The target is the cell wall synthesis protein Wag31, from Mycobacteriaceae.

Target sequence: MSAMSRVLTAEDVRNAEFSKPPIGKRGYDKKSVDDFLQLVARRLDGLGHLSADDVRNIGFPKPPMFQRGYDEDEVDALLDAVVATLEL

Starting nanobody, numbered sequentially along the chain: DVQLVESGGGLVQPGGSLRLSCAASGRNFGLQAFGWFRQAPGKAREFVVAIRFNGRTVDAVSLEGRFTISRDNAKNTVYLQINSLRPEDTAVYYCASPEEYDIDDGRRESEYDYWGQGTLVTVSS

All structures and binding effects described here are computed predictions, not laboratory measurements.

What does I103L, in the binder's CDR3 loop, do to the starting design? It is predicted to be beneficial, and the variant becomes the running best. The start has no reliable pose, whereas L103 now makes a backbone hydrogen bond to the target's H49. Moving the side chain's branch farther from the backbone may help the loop settle.

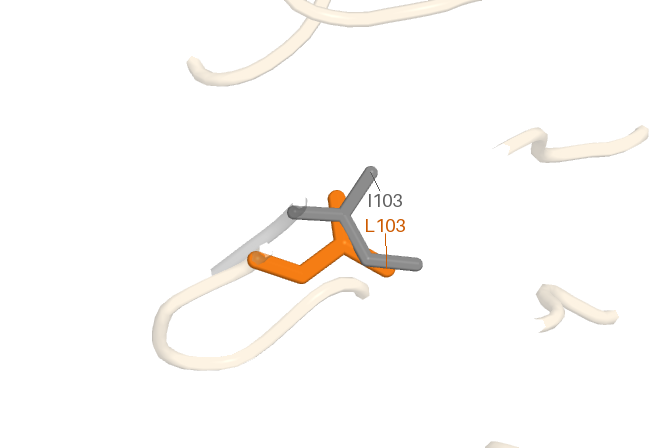
I103L, with the old side chain gray and the new one orange; target residues, blue in the close-ups, are too distant to appear here. Only one of the repeated predictions is pictured each time, with dashes for its possible hydrogen bonds; some don't hold up in repeat predictions, and the text doesn't count them.

What happens when Q32E, D104E and D113A are added? The design is predicted to bind better and takes over as the running best. Binder positions 32 and 113 make no lasting target contact. E104 keeps the backbone hydrogen bond that D104 made to the target's H49, and also forms a salt bridge with R42, rests against L47 and hydrogen-bonds to the G48 backbone. Glutamate's longer reach is a plausible cause, though this round does not isolate it.

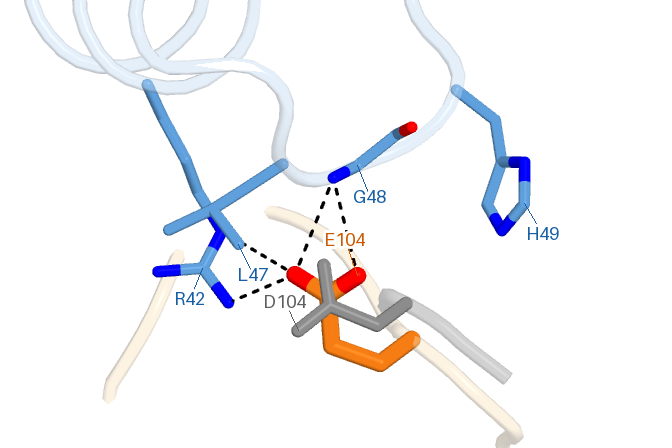
D104E beside target residues R42, L47, G48 and H49.

How does the binder fare with N54R, Y101A and L103I? It is expected to be a much weaker binder, so the running best stands. The binder's N54, in CDR2, had hydrogen-bonded to the target's D54, and Y101 had lain against the target's D35, Q38 and L39. No dependable pose remains. Losing the ring, crowding by arginine or restoring isoleucine could each contribute.

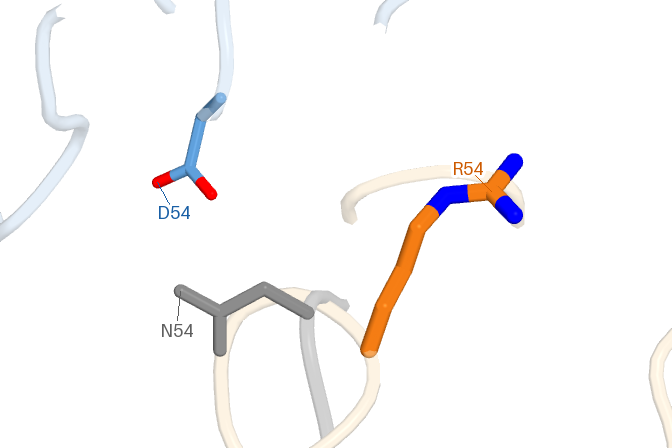
N54R laid onto the earlier pose, near target D54.

What follows from E99D, E100Y and S110E in CDR3? This variant is predicted to bind far better and is the new running best. Binder positions 99 and 110 have no persistent target contact. Y100 gives up the salt bridge that E100 made with the target's R42 but still packs against it, as aromatic rings often do with arginine.

Elsewhere, the binder's Y101 gains a backbone hydrogen bond to R42. Its R52 gains a salt bridge with the target's D54 and now bonds to the backbone of H49, while L103 loses its bond to that histidine. The gain belongs to the mutations as a group.

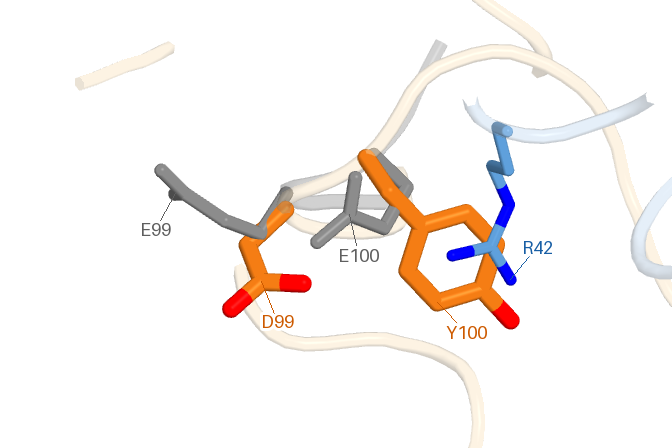
E100Y and E99D, shown with target R42.

What is the effect of Y100M alone? It is predicted to be strongly deleterious and is dropped. Methionine still lies against the target's R42, but the binder's Y101 loses its backbone bond to R42 and its packing on Q38. The target's D35 now hydrogen-bonds to Y101 instead of the binder's N28. The ring at position 100 may therefore help hold its neighbours in place.

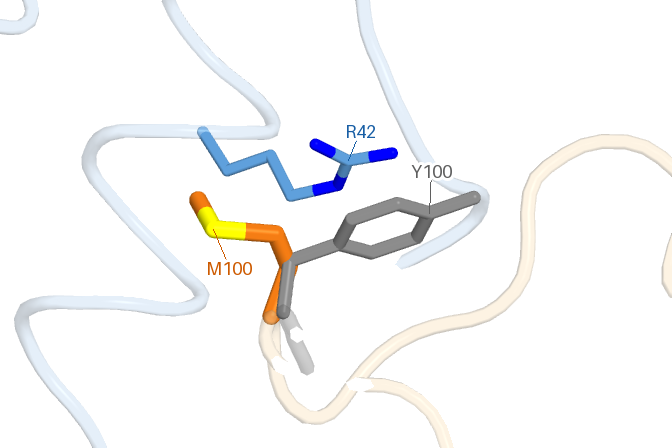
Y100M next to target R42.

Where do Y100P, E104D and A113D lead? The variant is predicted to bind far worse, leaving the running best unchanged. Binder position 113 had no stable contact, but Y100 and E104 both engaged the target's R42, and the pose is now uncertain. Proline removes the ring and constrains the backbone, while aspartate shortens the acid's reach; either could matter.

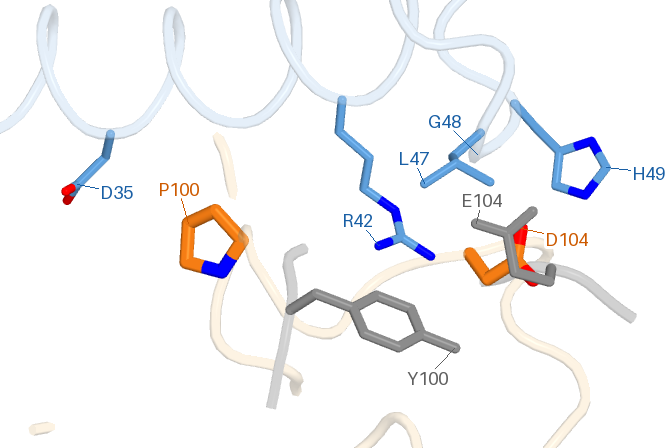
E104D and Y100P with target D35, R42, L47, G48 and H49.

How do L31I, F53Y and D102R play out? A much weaker binder is expected, and none is kept. The binder's L31, in CDR1, had packed against the target's D35 and F36, its F53 against L39, L50 and D54, and its D102 had hydrogen-bonded to the backbone of H49 and L50. With branching, polarity and charge altered together, the loss of a trustworthy pose cannot be assigned to one mutation.

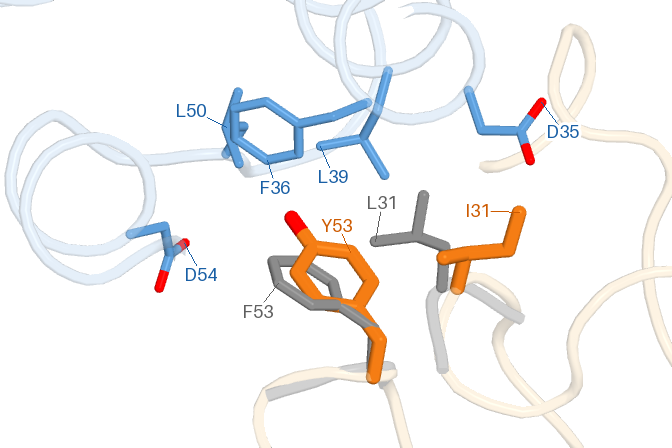
F53Y and L31I laid onto the earlier pose, with target D35, F36, L39, L50 and D54.

What about N28D, D102K and E104D? Together they are predicted to be highly deleterious and are set aside. No convincing pose survives. The binder's N28 had hydrogen-bonded to the target's D35, which an aspartate would probably repel. Lysine cannot accept hydrogen bonds as D102 did, and D104 may fall short of the target's R42.

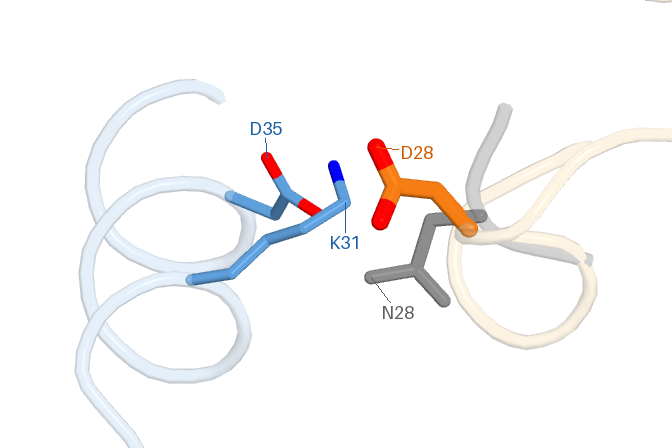
N28D laid onto the earlier pose, near target K31 and D35.

What does N54T do by itself? The design is predicted to bind much worse, so asparagine stays. The binder's N54 had hydrogen-bonded to the target's D54, and the variant has no settled pose. Threonine can also donate a hydrogen bond, but it is shorter and branched, and may not place its donor suitably.

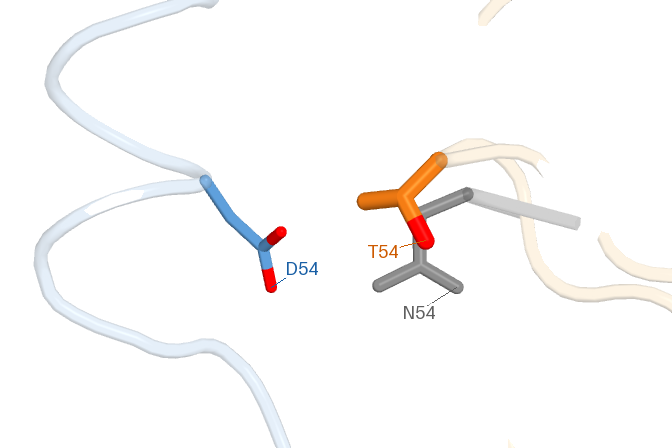
N54T beside target D54.

And the single mutation D102L? It is expected to give a far weaker binder and is discarded. The binder's D102 had bonded to the backbone of the target's H49 and L50, and without it the placement becomes unreliable. Leucine has a similar shape but no polar atoms in its side chain, suggesting that the carboxylate is what counts.

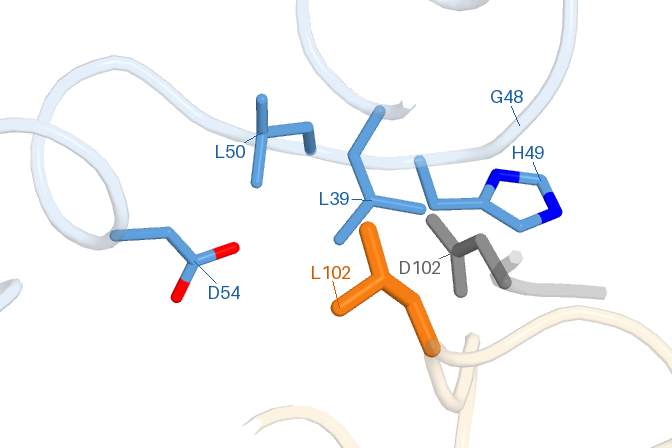
D102L among target L39, G48, H49, L50 and D54.

What comes of combining L31F, F53M and N54T? Predicted binding is far worse, and the running best holds. No clear pose emerges. Phenylalanine adds bulk where L31 met the target's D35 and F36, and methionine removes the ring that met L39, L50 and D54. Since N54T was very damaging alone, this round says little about the other mutations.

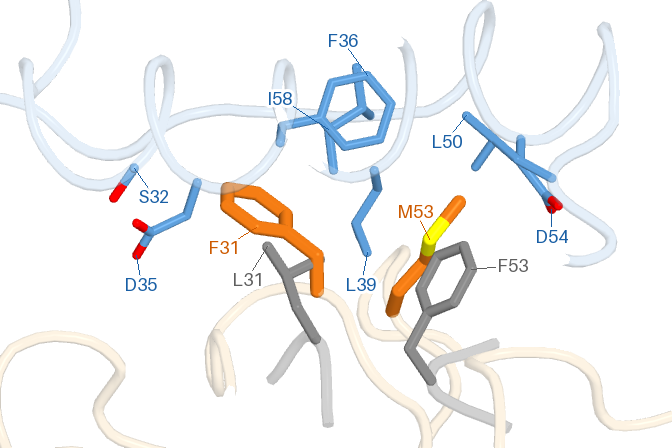
L31F and F53M with target S32, D35, F36, L39, L50, D54 and I58.

How does N28Y affect the design? It is predicted to be severely deleterious and is not retained. The binder's N28 had both touched and hydrogen-bonded to the target's D35, and the tyrosine variant cannot be placed with confidence. A compact, neutral donor probably suits this spot better than a large ring.

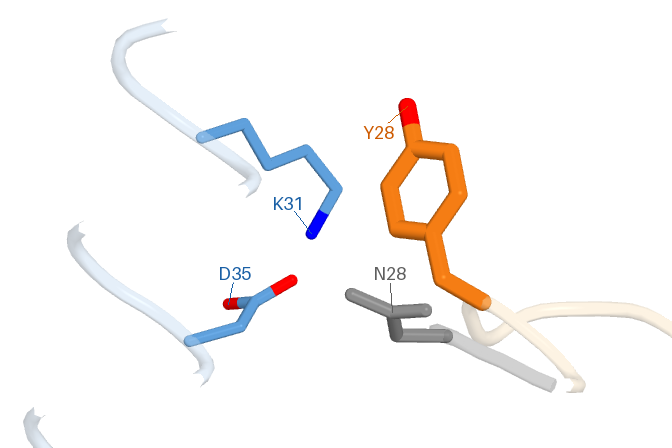
N28Y laid onto the earlier pose, near target K31 and D35.

What happens with Y101F? It is predicted to be about neutral, and the running best keeps tyrosine. F101 packs against the target's D35, Q38 and L39 as Y101 did, although the backbone hydrogen bond to R42 is gone. The ring seems to do most of the work, with little need for the hydroxyl.

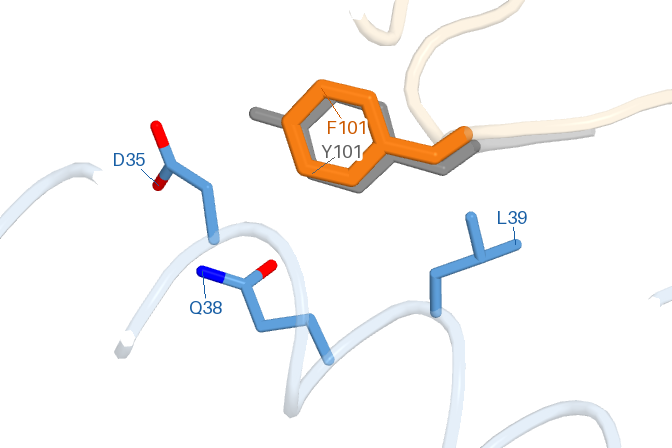
Y101F against target D35, Q38 and L39.

What does F53N do in CDR2? The variant is predicted to bind far worse and is left behind. The binder's F53 had covered the target's L39, L50 and D54, and no credible pose is found with asparagine. A small polar side chain is probably a poor partner for those leucines.

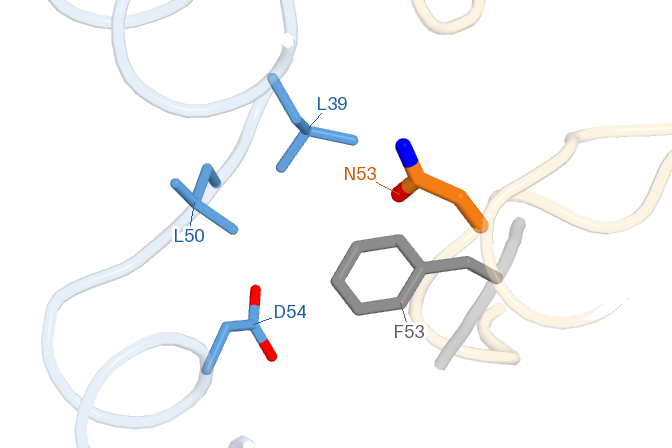
F53N laid onto the earlier pose, with target L39, L50 and D54.

How does D102Y turn out? A much weaker binder is expected, so aspartate remains. The pose is again unresolved, leaving no sign of the bonds to the target's H49 and L50 backbone. Like leucine, arginine and lysine at this position, tyrosine lacks the compact carboxylate that this loop appears to need.

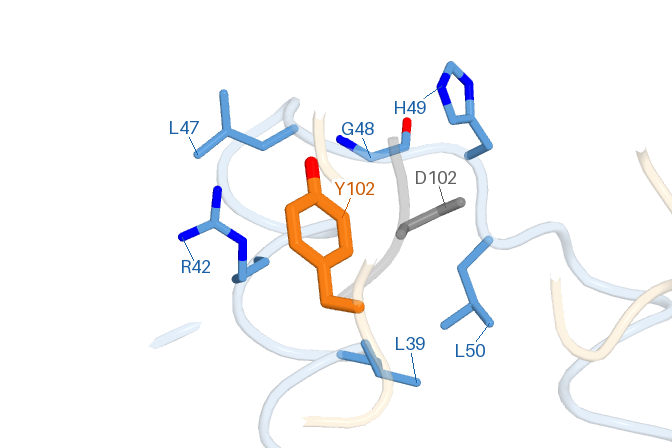
D102Y with target L39, R42, L47, G48, H49 and L50.

What results from Y100E, L103I and E104D, all returns to starting residues? They are predicted to be strongly deleterious and are not adopted. E100 still packs against the target's R42, and position 103 only grazes the target either way. D104 keeps the backbone bond to H49 but loses R42, L47 and G48. The binder's Y101 loses its backbone bond to R42 and gains a hydrogen bond to D35, while L31 picks up the target's L39. A looser hold around R42 is a likely explanation.

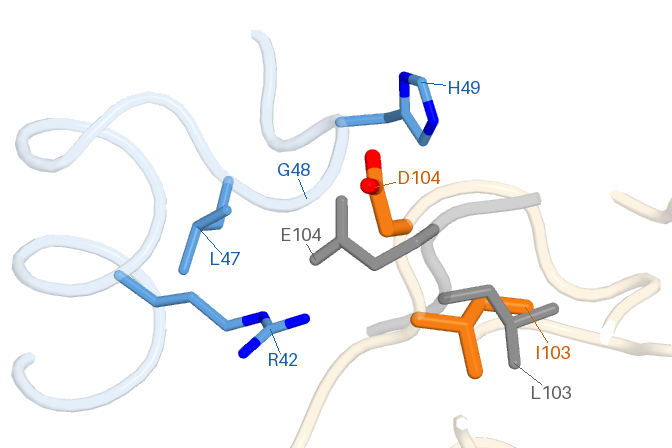
E104D and L103I with target R42, L47, G48 and H49.

What is the effect of Y100L? This design is predicted to bind much worse and does not replace the running best. Y100 had rested on the target's R42, and leucine yields no secure pose. Taken with methionine, this suggests that hydrophobicity is not enough, and that tyrosine's flat ring suits the arginine.

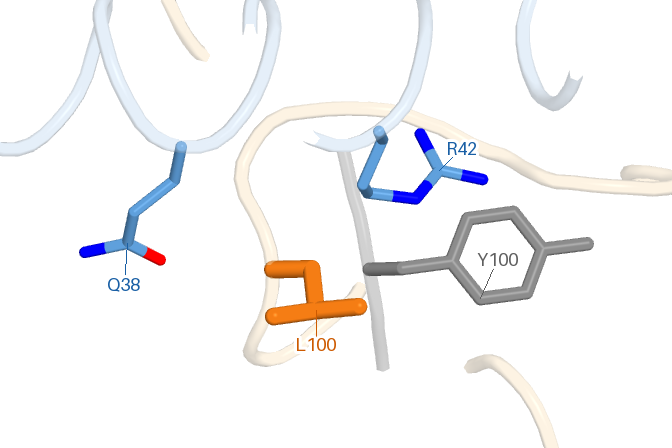
Y100L near target Q38 and R42.

The best design overall comes from the fourth round and carries Q32E, E99D, E100Y, I103L, D104E, S110E and D113A. It is predicted to bind far better than the start, with a confidently modelled interface.

Final sequence: DVQLVESGGGLVQPGGSLRLSCAASGRNFGLEAFGWFRQAPGKAREFVVAIRFNGRTVDAVSLEGRFTISRDNAKNTVYLQINSLRPEDTAVYYCASPDYYDLEDGRREEEYAYWGQGTLVTVSS

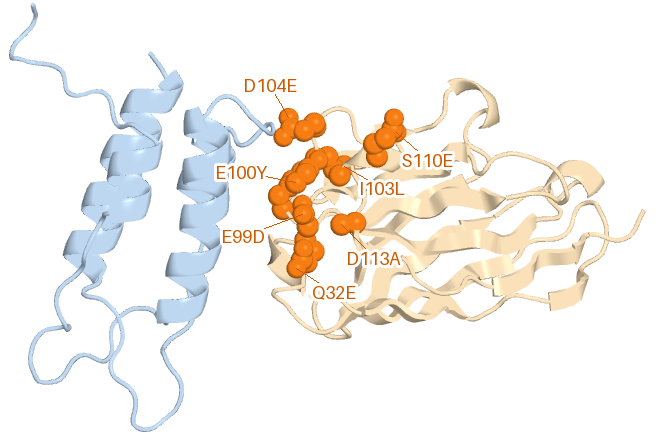
The final complex, with the target pale blue, the binder pale orange and side chains that differ from the start as orange spheres.

Along the target's helix from D35 to R42, the predictions favor a small neutral donor at binder position 28, leucine at 31, tyrosine at 100 and either tyrosine or phenylalanine at 101. At the target's L47 to L50 loop, they favor aspartate at binder position 102 and glutamate at 104, which also reaches R42, with leucine between them. Around the target's D54, they favor the binder's R52 for a salt bridge, N54 for a hydrogen bond and F53, whose ring also covers the nearby leucines. Support for positions 31, 52 and 104 rests on contacts or grouped mutations only.

The predictions argue against non-aromatic residues at binder position 100, a bulky ring at 28, a small polar residue at 53, threonine at 54, and giving up the carboxylate at 102.